# Nanobody mutants against a pyrimidine dimer DNA glycosylase

Our target is a pyrimidine dimer DNA glycosylase from the DPANN group.

Target sequence: MRMWMIEPELLCRQHLLGEHFEIHKAAGNLRHSGKWTKSLTRKGFLEPQNFLSRHNKLVIEMERRGFMHNSPLNVSDIDLPDGNVNTEMSVRDLRKRCGECLKR

Starting nanobody, numbered sequentially along the chain: EVQLLESGGGLVQPGGSLRLSCAASGRISDYIAMAWFRQAPGKERELVSEIFRDGRINYADSVKGRFTISRDNSKNTLYLQMNSLKPEDTAVYYCNALARSGGGVSSYWGQGTLVTVSS

This is the structural model for those sequences.
């Protein structure tokens, strides 16, 4: 579970849709225990303070590609911890695991 | 905004050498990564080599031992030394940079320089 913080147009379909799903899942975790979302935040995988803004960027690109969705994200009732995603690690990991990302 | 300008392409015989350059408008020591890609006619663009800010380097298997990526941070220039060139290296070569921009990482491309390996 992680946010890439790569411009969404640089993500392949799998990683674009995956990050959108992971943000919803991570926000939901904060409504309950929040334990693993807070843990991943400390590891540089999540920026919970930016869940909404990142989600909306992902949705814009999903719509541009013609994907149908109606998955609003509401985080107004959640105390979002601060995080900072390691974008160098994101680039290296996407380059290693995905032949489609970062080629645009 | 990052602007990239490639140079050094041309016609070369098999077994020959060529050095590509990519001048960047920004400070390349700040970029997350820089890379060379190539696209042969009728084929998909492919990664040739990349260099990360911390100096890690990757090469495509097809060019290992023949191509060397390097950079000069003081000149804001990326290089690709191509030795033992083969006809299958014929392609338009593109410089690429990944840099933080606003809320994420953005990708920037040069216009390309043509390399033709032919007798």
């Amino acid at each position: 579970m992680r946010m890439w913080m790569i411009e969404p147009e640089l993500l392949c379909r799998q990683h674009l849709l995956g990050e959108h799903f992971e943000i919803h899942k991570a926000a939901g975790n904060l409504r309950h225990s929040g334990k693993w979302t807070k843990s991943l935040t400390r590891k540089g995988f999540l920026e919970p303070q930016n869940f909404l803004s990142r989600h909306n960027k992902l949705v814009i690109e999903m719509e541009r590609r013609g994907f149908m969705h109606n998955s609003p994200l509401n985080v107004s009732d959640i105390d979002l911890p601060d995080g900072n995603v390691n974008t160098e690690m994101s680039v290296r990991d996407l380059r290693k695991r995905c032949g489609e990302c970062l080629k645009r | 905004e990052v602007q990239l300008l490639e140079s050094g392409g041309g016609l070369v015989q098999p077994g020959g050498s060529l050095r590509l350059s990519c001048a960047a408008s920004g400070r390349i020591s700040d970029y997350i990564a820089m890379a060379w890609f190539r696209q042969a006619p009728g084929k998909e663009r492919e990664l040739v080599s990349e260099i990360f800010r911390d100096g890690r380097i990757n090469y495509a298997d097809s060019v290992k031992g023949r191509f060397t990526i390097s950079r000069d941070n003081s000149k804001n220039t990326l290089y690709l030394q191509m030795n033992s060139l083969k006809p299958e290296d014929t392609a338009v070569y593109y410089c690429n940079a990944l840099a933080r921009s606003g809320g994420g990482v953005s990708s920037y491309w040069g216009q390309g320089t043509l390399v033709t390996v032919s007798s």

Every structure and binding change here is a computer prediction, not a laboratory measurement.

Mutant 1. R56G/V105I seems, in the model, to bind far less strongly than the parent sequence. In the parent, R56 in CDR2 sits near the like-charged target R92. V105 in CDR3 makes backbone hydrogen bonds to target M5 and E7 and rests against I6 and T87. The mutant has no reliable placement, so we cannot say which replacement is responsible.

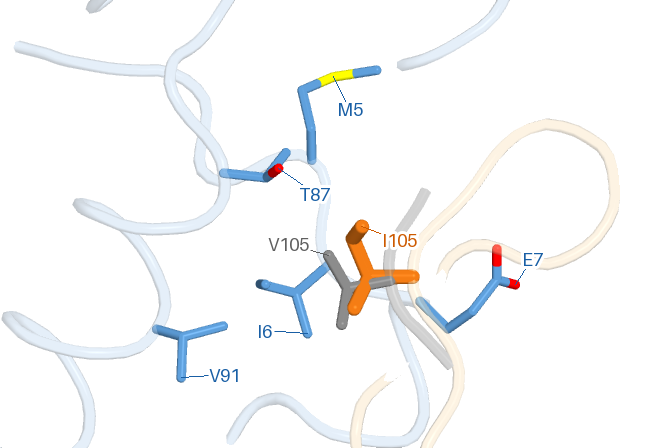
V105I near target M5, I6, E7, T87 and V91, overlaid on the earlier pose, with the old side chain gray, the new one orange and target residues blue. These views use one predicted model apiece and draw its polar contacts as dashes; the description keeps to bonds found in a majority of the models.

Mutant 2. Under S107A, interaction with the target is predicted to be favoured. This CDR3 position lies against target L10 both before and after. Dropping the hydroxyl probably gives that leucine a more suitable, nonpolar neighbour. We carry S107A forward in the parent sequence.

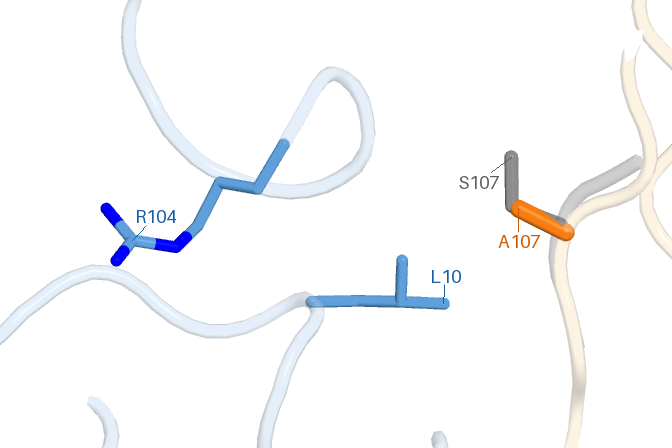
S107A with target L10 and R104.

Mutant 3. For predicted binding, R100L/S106A makes the nanobody far inferior to the parent. In CDR3, L100 settles against target T87, which the arginine only grazed, while position 106 stays at the edge of target E7 and L10. However, the pose shifts and binder F52 loses target V91, which may outweigh the local gain.

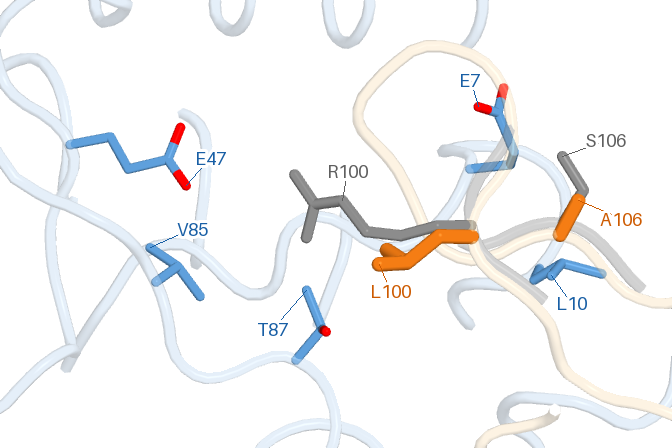
R100L/S106A with target E7, L10, E47, V85 and T87.

Mutant 4. V105I alone appears to give much weaker predicted binding. The valine's backbone pairing and its fit against target I6 and T87 give way to an uncertain placement. One extra methylene is enough, which suggests a tightly fitted site and could also account for mutant 1.

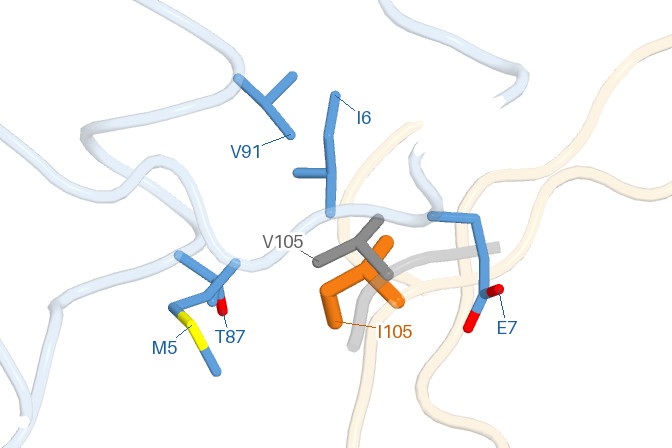
V105I with target M5, I6, E7, T87 and V91.

Mutant 5. With V105A/A107T, we expect the interaction to be strongly disfavoured. The model cannot place this mutant with confidence. Alanine may underfill the space by target I6 and T87, and threonine returns a hydroxyl to the position facing target L10. Either could contribute.

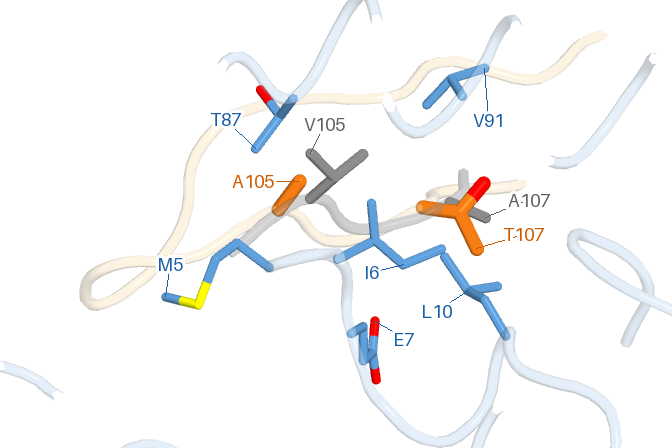
V105A/A107T with target M5, I6, E7, L10, T87 and V91.

Mutant 6. R56W/G104R presumably makes a much poorer binder, going by the prediction. In the parent, R56 leans on target R92, and G104 in CDR3 just brushes target M5 and E7. Both replacements add bulk, but without a dependable pose, contacts cannot explain the result.

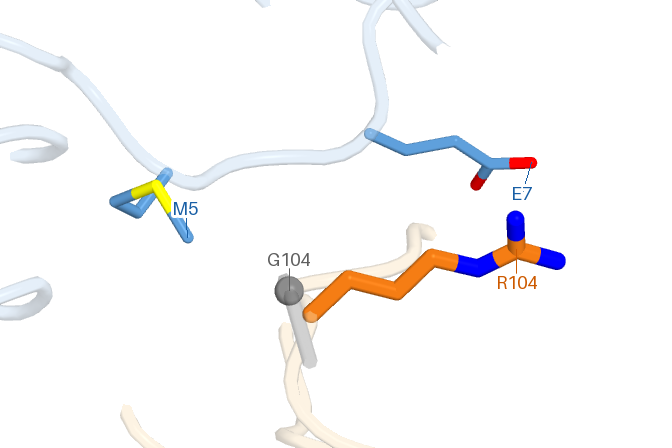
G104R with target M5 and E7.

Mutant 7. It seems that R56S/V105L binds far less strongly than the parent in the model. S56 replaces a like-charge pairing with a hydrogen bond to target R92. L105 keeps target I6 and the backbone bond to E7, but loses T87 and the bond to M5. Binder I32 also leaves target V91. I suspect the differently branched leucine loosens the backbone pairing, although the serine is not tested alone.

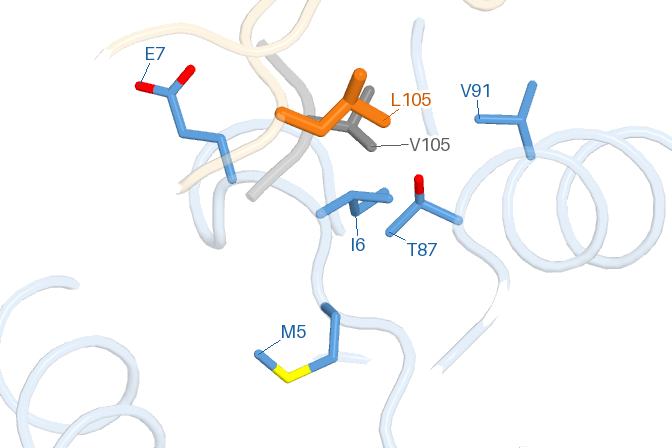
V105L with target M5, I6, E7, T87 and V91.

Mutant 8. Under R56Y/G104L, the computed interaction is favoured. Y56 lies against target R92 without the old repulsion, and an aromatic ring is a good partner for arginine. L104 reaches target M5, E7 and K57, covering surface that glycine left bare. Binder S106 gains a hydrogen bond to target E7, while framework L47 loses target R95. Either replacement could supply the gain, and both join the parent.

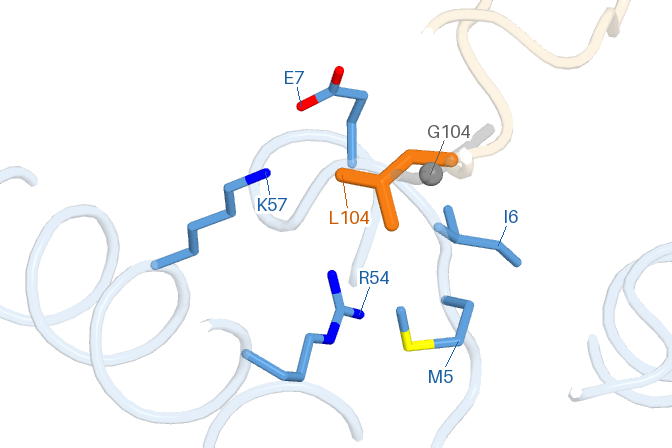
G104L with target M5, I6, E7, R54 and K57.

Mutant 9. In predicted binding, E50Y/L98F is inferior to the parent. Y50 in CDR2 still touches target R95 but gives up the glutamate's salt bridge. In CDR3, F98 trades target V91 for R95 and L102, and framework W109 picks up target R104. The new contacts apparently do not repay the lost ones.

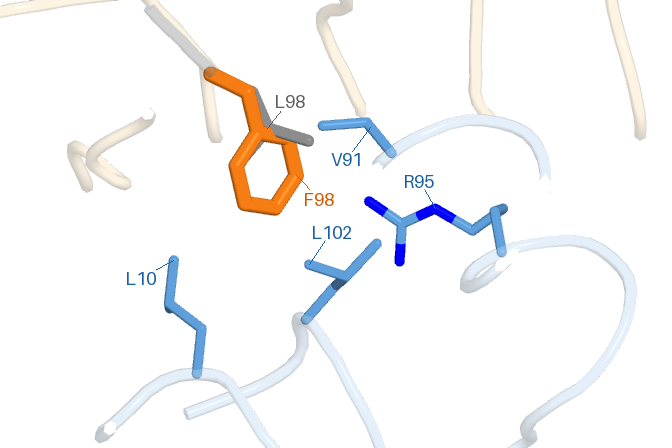
L98F with target L10, V91, R95 and L102.

Mutant 10. R100F/L104E looks to be a weaker binder than the parent in the model. F100 makes firmer contact with target T87. E104 forms salt bridges with target R54 and K57 and touches I6, but it loses M5 and brings its charge close to target E7. That repulsion, and the cost of stripping water from a carboxylate, may cancel the attraction, though F100 could also contribute.

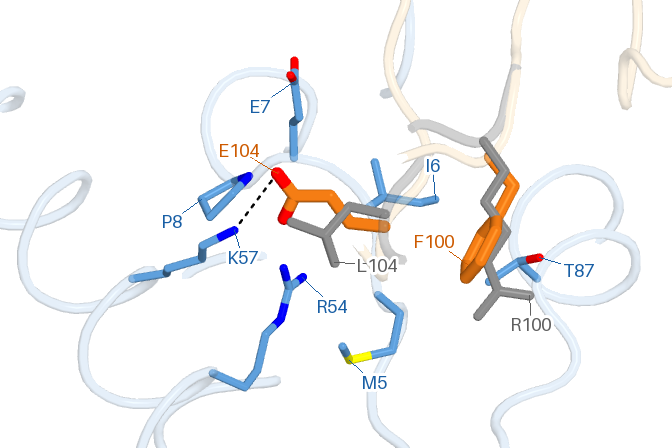
R100F/L104E with target M5, I6, E7, P8, R54, K57 and T87.

Mutant 11. Under R100L/S106A, on the current parent, interaction is predicted to be favoured. L100 rests against target T87, and binder L47 regains target R95, although A106 gives up the hydrogen bond to target E7. This same pair fared badly in mutant 3. Perhaps Y56 and L104 now steady the pose enough for the added nonpolar contact to pay. We keep both replacements.

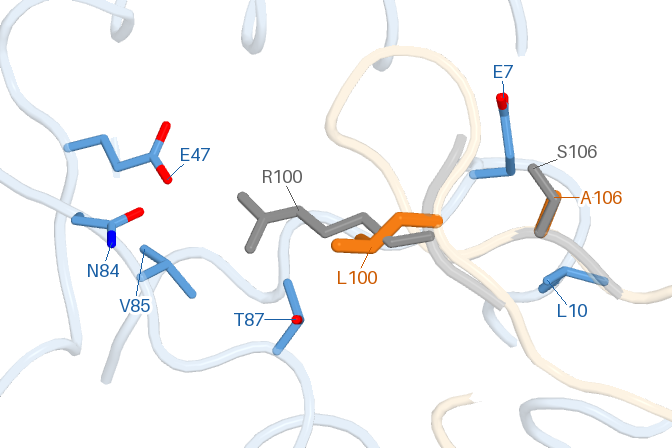
R100L/S106A with target E7, L10, E47, N84, V85 and T87.

Mutant 12. Y31F presumably leaves predicted binding on par with the parent. Neither ring at this CDR1 position makes lasting contact with the target, so the hydroxyl seems dispensable. Binder D54 comes near the like-charged target E88 without evident cost. The parent keeps Y31.

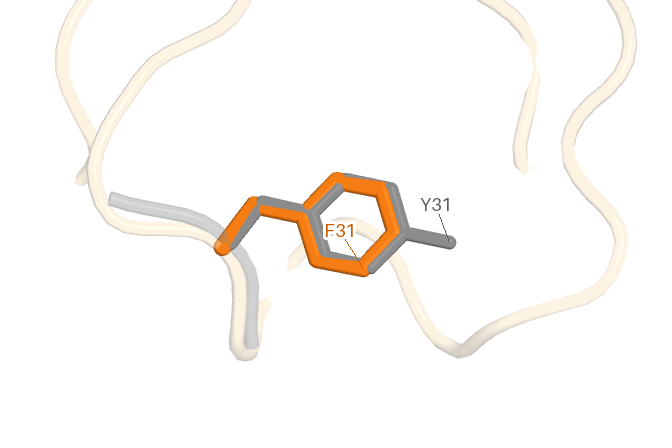
Y31F, with no target residue close enough to draw.

Mutant 13. The model suggests that F52S/R53Y binds far less strongly. In the parent's CDR2, F52 covers target V91 and R92, and R53 forms a salt bridge with target E88. The mutant adopts a different pose, with S52 making no lasting contact and Y53 lying against target F21 and H24. Removing the ring and the charge together probably unmoors CDR2.

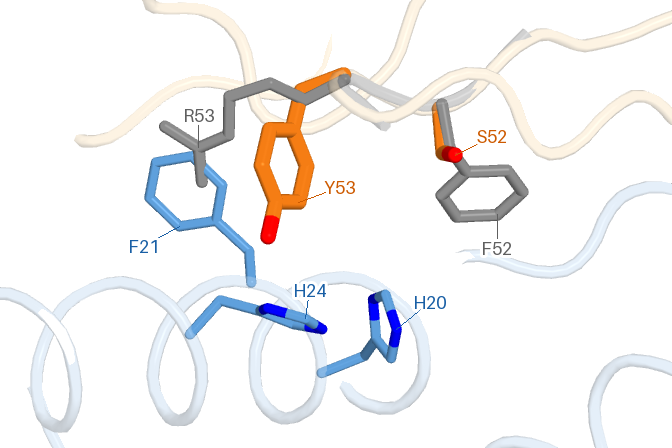
F52S/R53Y with target H20, F21 and H24, the old binder overlaid on the new pose.

Mutant 14. With L98R/S101M, the interaction is expected to be heavily disfavoured. R98 touches target L102 and hydrogen bonds to its backbone, but abandons V91 and puts a positive charge beside target R95. CDR3 position 101 only skims target E7 with either side chain, so the arginine is the likelier cause.

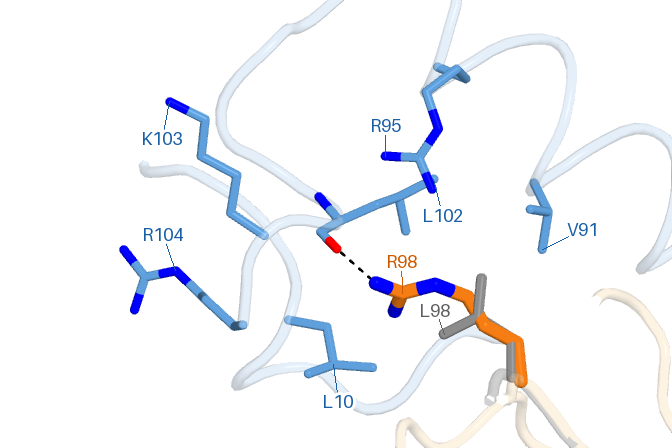
L98R with target L10, V91, R95, L102, K103 and R104.

Mutant 15. For predicted binding, I32N/S101Y is far inferior to the parent. I32 in CDR1 normally sits against target E88 and V91, while S101 is peripheral. The mutant finds no trustworthy pose. A polar amide may be a poor cover for V91, but we cannot exclude an effect of the bulky tyrosine.

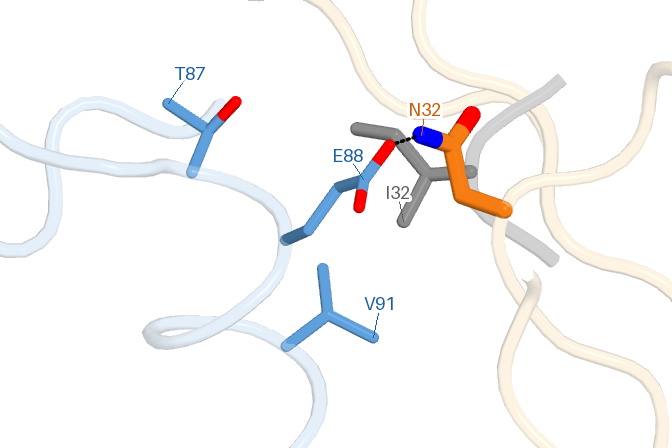
I32N with target T87, E88 and V91.

Mutant 16. F52M/R53Y seems to bind much more weakly in the model, and its placement is uncertain. Methionine keeps position 52 hydrophobic but lacks the flat ring that covered target V91 and R92. Tyrosine cannot form the salt bridge to target E88. Hydrophobicity at 52 is apparently not enough when R53 is also gone.

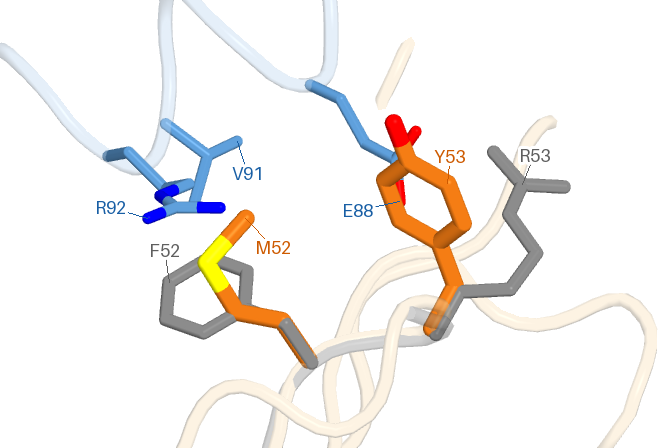
F52M/R53Y with target E88, V91 and R92, overlaid on the earlier pose.

Mutant 17. Under F52L/R53M, the predicted interaction is strongly disfavoured. The nanobody takes a different pose, with L52 against target L17 and M53 against target F21, in place of V91, R92 and E88. Since F52 and R53 are always replaced together, we cannot tell which matters more.

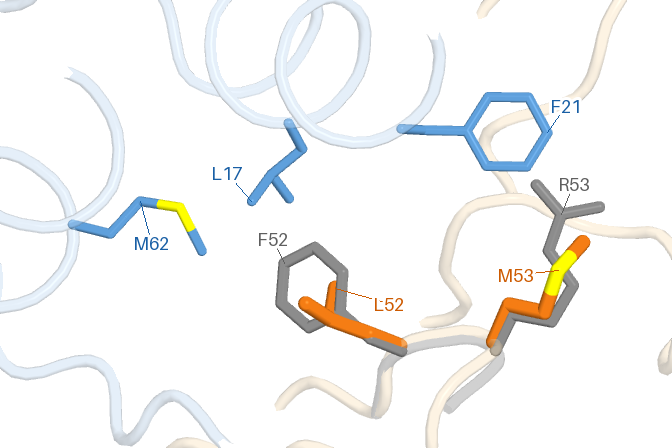
F52L/R53M with target L17, F21 and M62, the old binder overlaid on the new pose.

Mutant 18. D30S presumably makes a binder on par with the parent, according to the model. Neither side chain at this CDR1 position engages the target steadily. Binder L47 loses target R95, with little apparent consequence. The parent keeps D30.

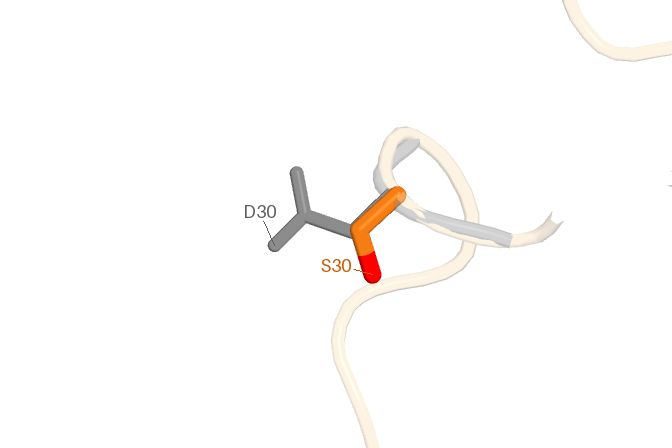
D30S, with no target residue close enough to draw.

Our best design is therefore mutant 11, carrying R56Y/R100L/G104L/S106A/S107A. It has a confidently modelled interface and is predicted to bind far better than the starting nanobody.

Final sequence: EVQLLESGGGLVQPGGSLRLSCAASGRISDYIAMAWFRQAPGKERELVSEIFRDGYINYADSVKGRFTISRDNSKNTLYLQMNSLKPEDTAVYYCNALALSGGLVAAYWGQGTLVTVSS

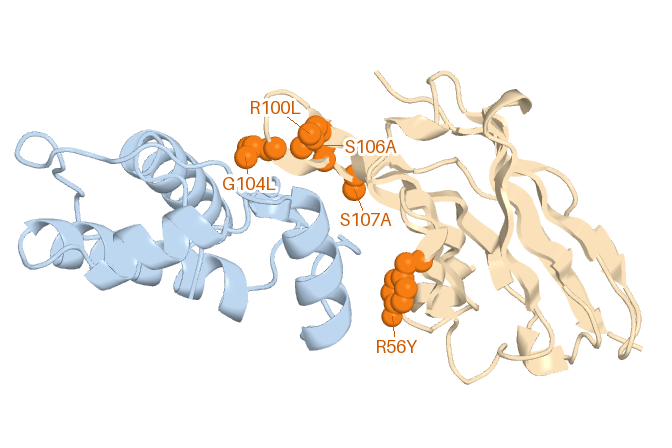
The final complex, with the target pale blue, the binder pale orange and the side chains that differ from the start as orange spheres.

So what does this target want? Along its helical face from T87 to R95, the predictions favour nonpolar cover flanked by complementary charges. Binder I32, F52 and L98 gather around target V91. Binder R53 pairs with target E88, D54 with R92, and E50 with R95, while the uncharged ring of Y56 also lies against R92. Framework L47 adds contact with target R95, and F37 and W109 with target K103.

In CDR3, the predictions favour valine at 105, its backbone bonded to target M5 and E7. Around it they favour nonpolar side chains: leucine at 104 against target M5 and E7, alanine at 107 against L10 and, in the later parent, leucine at 100 against T87 together with alanine at 106.

They argue against resizing V105 or replacing F52 and R53 together. Mutants with a charge at 98 or 104, a polar residue at 32, or no acid at 50 also fare worse, though each carries a second replacement. Positions 30 and 31 tolerate the changes tried, and a pair that is disfavoured in one parent can be favoured in another.